# A nanobody against the chemotaxis protein CheW

The surface this nanobody covers on bacterial CheW is built mainly from β-strands, with adjoining loops and a short piece of helix. It offers a hydrophobic patch of valine, leucine and alanine, some accessible backbone, and a border of arginines and glutamates.

Target sequence: MTGSEQIVVFTLDDQRYGIPLEMVERVVRMVEITPLPGVAGFIRGVINVQGKILPVLDQRRRFGLSERPVELSDQLIIVKGAKRRLALMTDMACEVRECPEQIQTEAAEIISDLPFLAGVAKLSDGLILLQDPEALLSPAETEVIDELMEQEQP

Starting nanobody: QVQLQESGGGLVQAGGSLTLSCAVSGLPLSRLNSGWFRQAPGKEREFVAAIEYIGGHKYYTDSVKGRFTISRDNAKNTVFLQMNSLKPEDTAVYYCAAVESDDWVYLFKPDKINYWGQGTQVTVSS

Computed backbone of the complex, before any changes:
């Protein structure tokens, strides 16, 4: 593995996470989330971004982290999923960092039993847990969300 | 329409300082997210620094944090890049960039940039 890749860094509590910049379409400020009945708990509902309806994924619930109320200071990262765009809840999306691919590969071997993480990057100021947005939903979860989003499409 | 004009580039010895300016015409800076890119010979254009028009939040690539400061003066419609503790690795053509989107992430994506300046050469000698 050679070269470096840019990642968008965000936080949940005191932990830093990264998503490849190429998969991030935009970062928006938290808005009121319209709840959807009958969805998995880690899907908080939907939002409207420039006329497009997007599902909102609660990453604390997805990762089994301590819950807290949604705050207006929170931010949403809009990512390209395998089939559809998703809005990911974060405490703050705060920077872009360079991340060598070689370090990513080595760290993945250490945390291979954490299926929602793609790896770990060691940077000069600490560790960043790398996410693969395409791995955040199972195929079954994707099917449920796709069906619900068909009903919500204008 | 919108035009970006850089100035302030030149030759400087390592450890020195330069201030780049980008005069903007055609739209007010209060409606533009703006920033700086640079391109070294044989390399792709890379992000350096950005400032949001909402809230004035500032962003920097890792290699310049603590050394470079982006700022703006809305009354003069001008964006600045103060470059201190310059290194030979900072040698590049520096480009002013702006987007009309309110999303700061667009300033990290060259294909999302609406307006580019002509570029100004910065050369840092060892």
């Amino acid at each position: 593995m050679t070269g470096s890749e840019q990642i968008v860094v965000f936080t949940l509590d005191d932990q830093r996470y990264g998503i490849p910049l190429e998969m991030v379409e935009r970062v928006v400020r938290m808005v009121e989330i319209t709840p959807l009945p009958g969805v998995a708990g880690f899907i908080r509902g939907v939002i409207n971004v420039q006329g497009k309806i997007l599902p909102v994924l609660d990453q604390r619930r997805r990762f089994g982290l301590s819950e807290r109320p949604v705050e207006l200071s929170d931010q949403l990262i809009i990512v390209k999923g395998a089939k559809r765009r998703l809005a990911l809840m974060t405490d703050m999306a705060c920077e872009v960092r360079e991340c060598p691919e070689q370090i990513q590969t080595e760290a993945a071997e250490i945390i291979s039993d954490l299926p929602f993480l793609a790896g770990v990057a060691k940077l000069s100021d600490g560790l960043i847990l790398l996410q693969d947005p395409e791995a955040l939903l199972s195929p079954a979860e994707t099917e449920v969300i796709d069906e619900l989003m068909e009903q919500e499409q204008p | 329409q919108v035009q970006l004009q850089e100035s302030g580039g030149g030759l400087v010895q390592a450890g020195g300082s330069l201030t780049l300016s980008c005069a903007v015409s055609g739209l007010p800076l209060s409606r533009l997210n703006s920033g700086w890119f640079r391109q070294a010979p044989g390399k792709e254009r890379e992000f350096v620094a950005a400032i949001e028009y909402i809230g004035g939040h500032k962003y920097y690539t890792d290699s310049v944090k603590g050394r470079f400061t982006i700022s703006r003066d809305n009354a003069k419609n001008t964006v600045f890049l103060q470059m201190n503790s310059l290194k030979p690795e900072d040698t590049a053509v520096y480009y002013c960039a702006a987007v009309e989107s309110d999303d700061w992430v667009y300033l990290f994506k060259p294909d999302k940039i609406n307006y580019w300046g002509q570029g100004t050469q910065v050369t840092v000698s060892s």

Every structure here is computed, and every verdict on binding is a prediction drawn from the modelled interface, not a measurement. Numbering runs sequentially along each chain rather than by an antibody scheme.

At the start, the nanobody's CDR3 lies across CheW's Leu21, Val24, Arg26, Val27, Ala93, Glu95 and Val96. CDR2 reaches CheW's Arg29 and Cys94, while framework residues Asp62 and Lys65 form salt bridges with its Arg97 and Glu95, respectively. Each round makes substitutions in the best nanobody so far, called the reference.

## Round 1: Leu32Val

Leu32, in CDR1, has no lasting contact with CheW. The predicted effect of shortening it to valine is positive, and the variant becomes the reference. Val32 also stays off the target, but nanobody Thr61 gains a hydrogen bond to CheW's Glu98, and Asp103 a salt bridge to CheW's Arg26. The benefit is probably indirect, through how the loops settle.

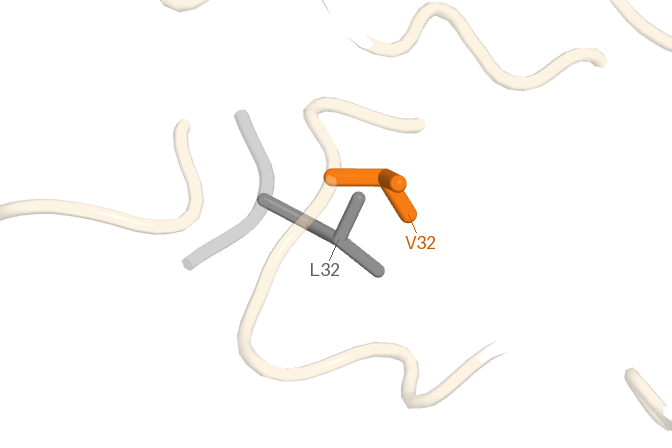
Leu32Val, with the old side chain gray and the new one orange; target residues, blue in close-ups, are too distant to appear here. In every panel, a dashed line is a polar contact in that particular model; a bond that most other predictions lack is treated as absent in the text.

## Round 2: Tyr59Arg/Asp103Glu/Lys109Arg

Tyr59 in CDR2 grazes CheW's Cys94. In CDR3, Asp103 pairs with target Arg26 and hydrogen-bonds to the Val27 backbone, while Lys109 rests on target Leu21 and bonds to the backbone of Leu21 and Val24.

By the model, the variant is less likely to bind, and it is dropped. It cannot be placed reliably on CheW. Both CDR3 substitutions preserve charge, so altered reach may be the trouble, though Arg59 could equally be responsible.

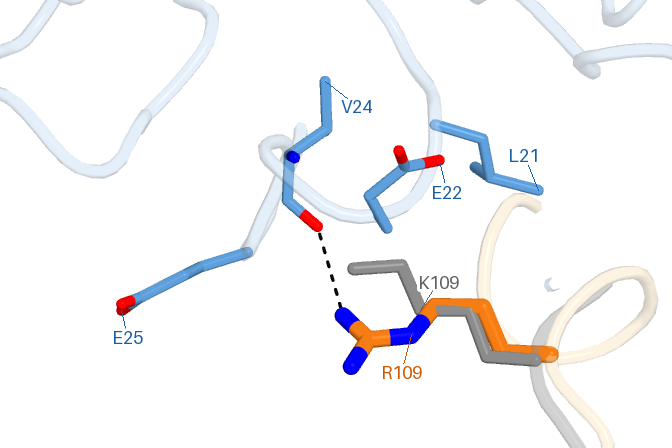
Lys109Arg beside CheW's Leu21, Glu22, Val24 and Glu25.

## Round 3: Glu52Ile

Isoleucine replaces a CDR2 glutamate that does not consistently touch CheW. The predicted effect is negative, so the reference stands. No dependable binding arrangement emerges, and direct contacts do not explain why.

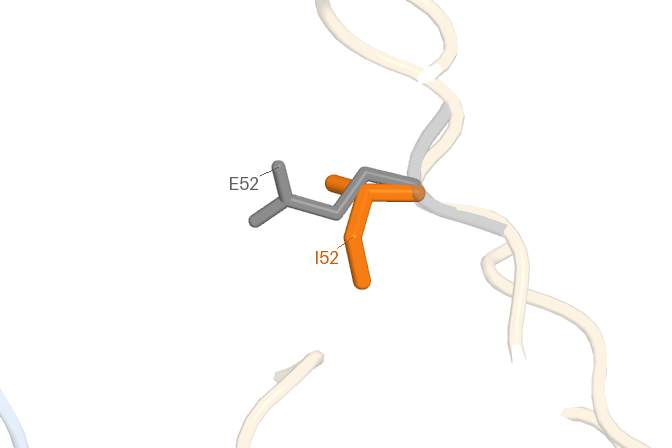
Glu52Ile laid onto the reference pose, with no target residue near enough to draw.

## Round 4: Val99Thr/Glu100Phe/Tyr106Thr

All three positions lie in CDR3, where Val99 and Glu100 make no regular contact and Tyr106 only brushes CheW's Glu25 and Arg26. This combination is more likely to bind, by the model, and is carried forward.

Thr106 just reaches target Glu25, and the other two stay clear. Nearby, nanobody Trp104 now settles against CheW's Val27, and Val105 against its Val24. The loop may seat better on the hydrophobic patch, but no single substitution can take the credit.

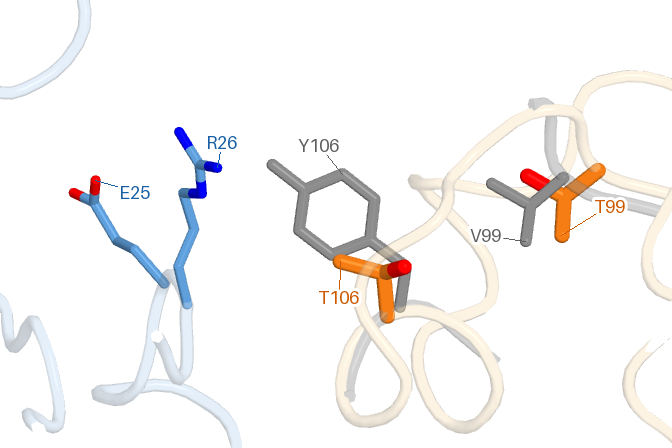
Tyr106Thr and Val99Thr, with CheW's Glu25 and Arg26.

## Round 5: Asp103Glu/Phe108Ile/Lys109Leu

Nanobody Asp103 and Lys109 hold CheW's backbone, and Phe108 lies against its Leu21 and Val96. Replacing them together has a strongly negative predicted effect, and the variant is discarded.

The model finds no convincing placement. Leucine cannot make lysine's side-chain hydrogen bonds, isoleucine lacks the flat ring, and glutamate moves the carboxylate outward. Any of these could contribute.

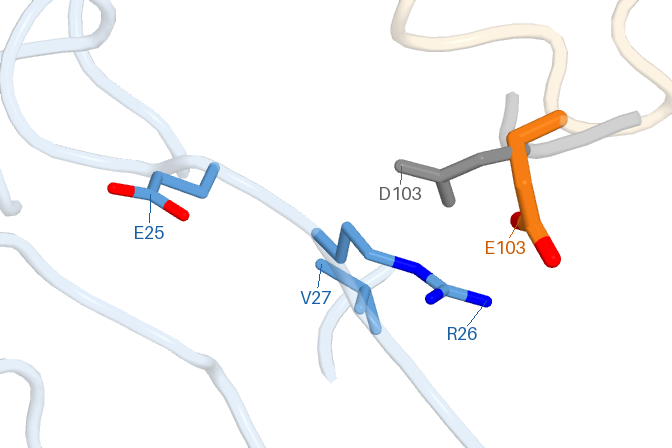
Asp103Glu laid onto the reference pose, near CheW's Glu25, Arg26 and Val27.

## Round 6: Trp104Phe

In CDR3, Trp104 spreads over CheW's Val27 and the stretch from Ala93 to Val96. With phenylalanine there, the model makes binding less likely, so tryptophan stays.

The smaller ring keeps most of those neighbours but loses target Val96. A new contact between nanobody Val105 and CheW's Val8 does not compensate. The full breadth of the indole seems useful for spanning this patch.

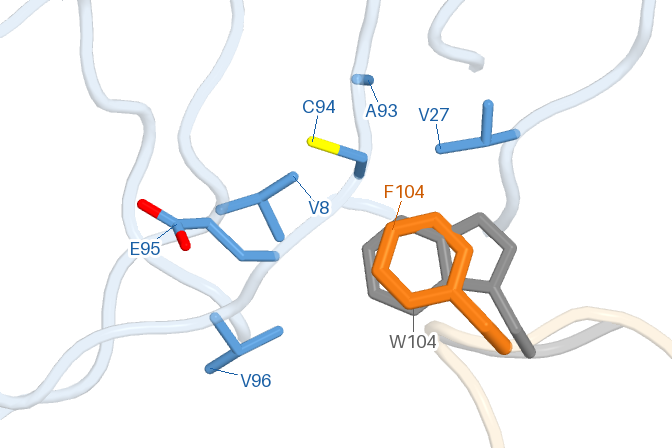
Trp104Phe among CheW's Val8, Val27 and Ala93 through Val96.

## Round 7: Phe108Tyr

This substitution adds a hydroxyl to the CDR3 ring that sits against CheW's Leu21 and Val96. Its predicted effect is positive, and Tyr108 enters the reference.

The tyrosine keeps Val96, gives up Leu21 and shows no new hydrogen bond. A polar tip may suit a partly exposed site, but the contacts themselves do not account for the gain.

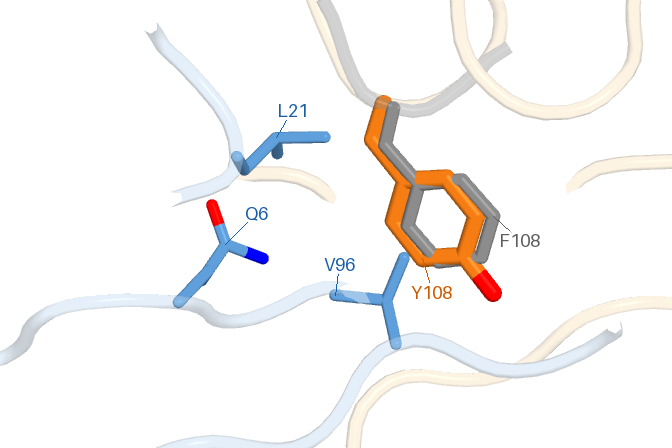
Phe108Tyr with CheW's Gln6, Leu21 and Val96.

## Round 8: Arg31Ser/His57Asn/Tyr108Phe

Arg31 in CDR1 and His57 in CDR2 have no stable partner on CheW, while Tyr108 leans on its Val96. The model rates the variant less likely to bind, leaving the reference in place.

Ser31 and Asn57 add no contacts, and Phe108 still meets Val96. Undoing the previous substitution plausibly explains some of the loss, although the other two are not separated from it.

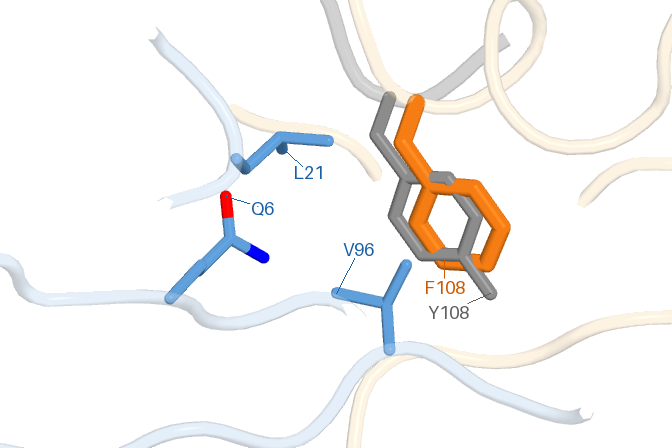
Tyr108Phe beside CheW's Gln6, Leu21 and Val96.

## Round 9: Asp102Pro

Asp102 comes just before the contacting stretch of CDR3 and has no persistent contact of its own. Proline here has a negative predicted effect and is not kept.

Pro102 skims CheW's Arg26, and nanobody Asp103 regains its salt bridge to that arginine, so the contacts give no clear reason. Proline may constrain the loop awkwardly, or the lost negative charge near Arg26 may matter.

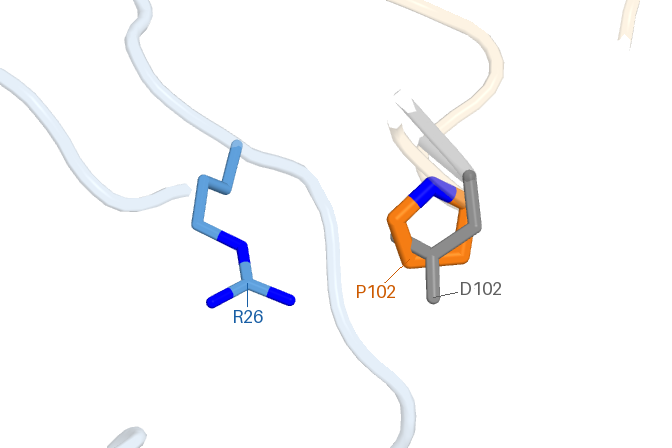
Asp102Pro next to CheW's Arg26.

## Round 10: Trp104Gly/Val105Leu/Tyr108Phe

Nanobody Trp104 covers CheW's Val27 and Ala93 through Val96, Val105 meets its Val24 and Val27, and Tyr108 meets its Val96. The predicted effect is large and negative, and the reference is unchanged.

No trustworthy complex results. Glycine removes the indole and loosens the backbone, making it the leading suspect given round 6, but the accompanying substitutions may add to the damage.

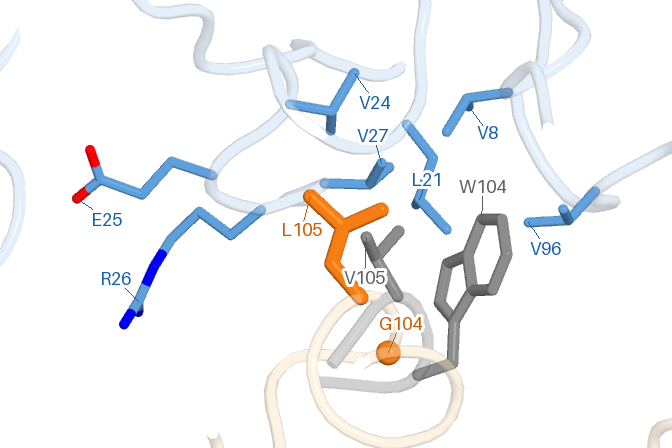
Trp104Gly and Val105Leu laid onto the reference pose, with CheW residues including Val24, Val27 and Val96.

## Round 11: Tyr108Leu

Leucine takes the place of the ring resting on CheW's Val96. By the model, this nanobody is far less likely to bind, so tyrosine remains.

Leu108 touches both Leu21 and Val96, but its surroundings change. Target Val96 loses nanobody Trp104 and picks up framework Phe47. Nanobody Thr61 bonds to CheW's Gln6, and Glu46 approaches CheW's like-charged Glu98. An aromatic ring at 108 may therefore help position the whole interface in a way that hydrophobicity alone cannot.

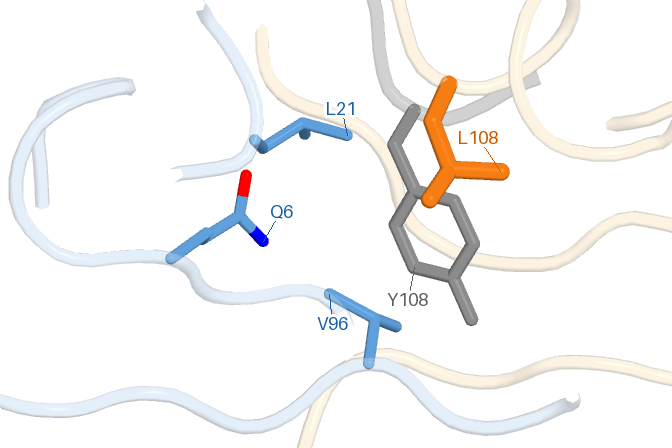
Tyr108Leu with CheW's Gln6, Leu21 and Val96.

## Round 12: Ser34Thr/Tyr53Ser/Tyr108Phe

Neither Ser34 in CDR1 nor Tyr53 in CDR2 engages CheW consistently, whereas Tyr108 contacts its Val96. The prediction is negative, and the set is left behind.

Phe108 reaches target Leu21 and Val96, while Thr34 and Ser53 stay uninvolved. The cost could come from the missing hydroxyl, from altered loop support, or both.

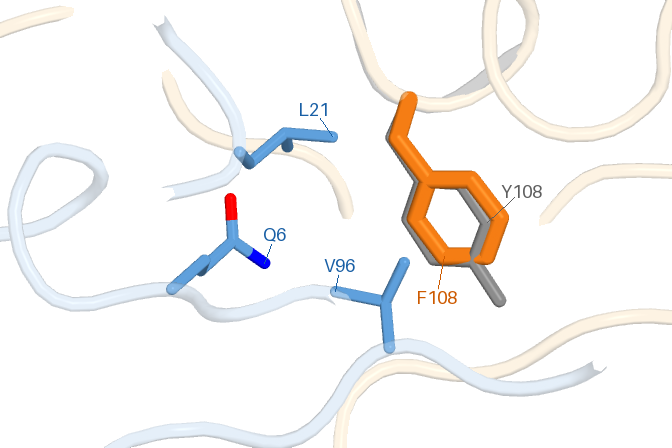
Tyr108Phe near CheW's Gln6, Leu21 and Val96.

## Round 13: Asp103Leu

Nanobody Asp103 lies along CheW's Arg26 and hydrogen-bonds to the backbone of Val27. Leucine makes binding much less likely in the model, and aspartate is retained.

The variant has no well-defined position on CheW. Leucine is similarly branched but has neither charge nor a side-chain hydrogen-bond acceptor, which suggests that the carboxylate anchors this part of CDR3.

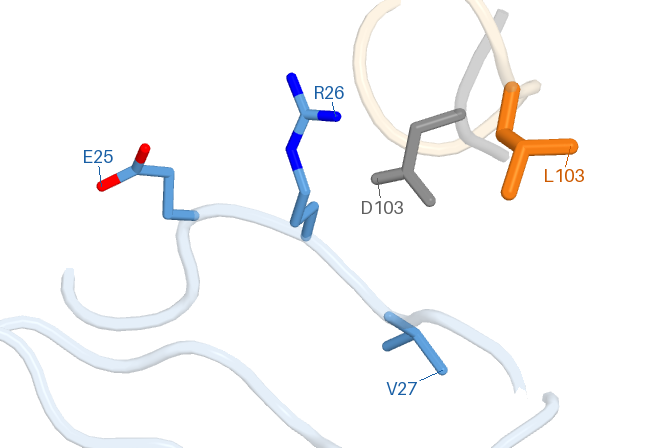
Asp103Leu laid onto the reference pose, beside CheW's Glu25, Arg26 and Val27.

## Round 14: Lys58Thr/Tyr108Phe/Ile113Tyr

Lys58 in CDR2 and Ile113 in CDR3 lack sustained target contacts, and Tyr108 sits on CheW's Val96. Together the substitutions have a positive predicted effect and give a new reference.

Phe108 keeps Val96, while Thr58 and Tyr113 stay off the target. Nanobody Glu46 moves near CheW's Glu98, a like-charge pairing that hardly explains a gain. Since tyrosine beat phenylalanine at 108 when tested alone, the benefit probably comes indirectly from position 58, position 113 or the combination.

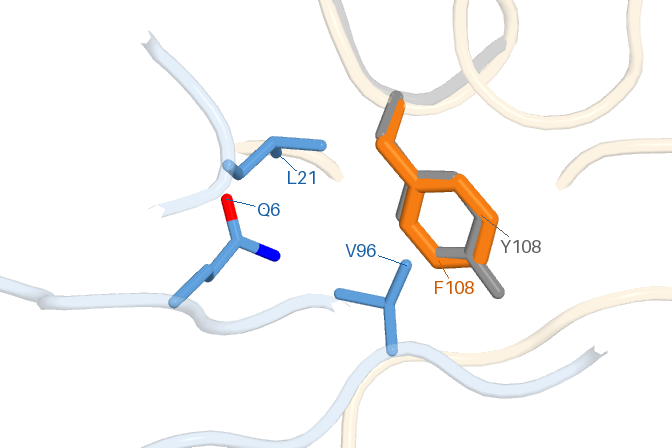
Tyr108Phe alongside CheW's Gln6, Leu21 and Val96.

## Round 15: His57Asn

His57 in CDR2, still without a regular target partner, is now replaced alone. The predicted effect is essentially neutral, and the reference keeps histidine. Asn57 likewise makes no lasting contact. This hints that the loss in round 8 came from the other substitutions, although the background differs.

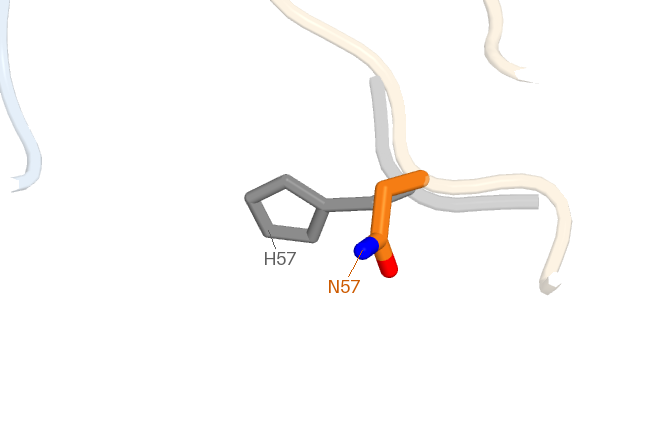
His57Asn, with no target residue close enough to show.

## The resulting design

The best design overall comes from round 14 and carries Leu32Val/Lys58Thr/Val99Thr/Glu100Phe/Tyr106Thr/Ile113Tyr. By the model, it is far more likely to bind than the starting nanobody, with moderate confidence in the predicted interface.

Final nanobody: QVQLQESGGGLVQAGGSLTLSCAVSGLPLSRVNSGWFRQAPGKEREFVAAIEYIGGHTYYTDSVKGRFTISRDNAKNTVFLQMNSLKPEDTAVYYCAATFSDDWVTLFKPDKYNYWGQGTQVTVSS

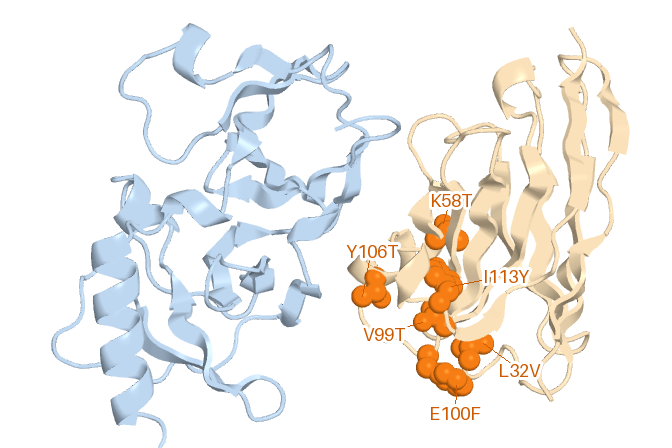
The final complex, with CheW pale blue, the nanobody pale orange and side chains that differ from the start as orange spheres.

## What CheW wants from a binder

The predictions favor a CDR3 with a hydrophobic centre between polar anchors. In the centre, the broad ring of Trp104 spans CheW's Val27 and Ala93 through Val96, and Val105 covers its Val24 and Val27. Position 108 does best with an aromatic ring against target Val96: tyrosine wins the direct comparison, though the final design carries phenylalanine.

On one side, nanobody Asp103 bonds to CheW's Val27 backbone, and Asp102 forms a salt bridge with its Arg26 in the final model. On the other, Lys109 bonds to the target backbone at Leu21 and Val24. Neither Lys109 nor Val105 is tested alone, so the case for them is less direct. Framework Thr61 and Asp62 add polar contacts with CheW's Arg97 and Glu98.

The predictions disfavor shrinking Trp104, placing leucine at 103 or 108, proline at 102 or isoleucine at 52. Even charge-preserving swaps at the anchors appear only in losing combinations. The retained substitutions all touch CheW lightly or not at all, so the favored approach is to preserve the contacting side chains and explore the residues that may position them.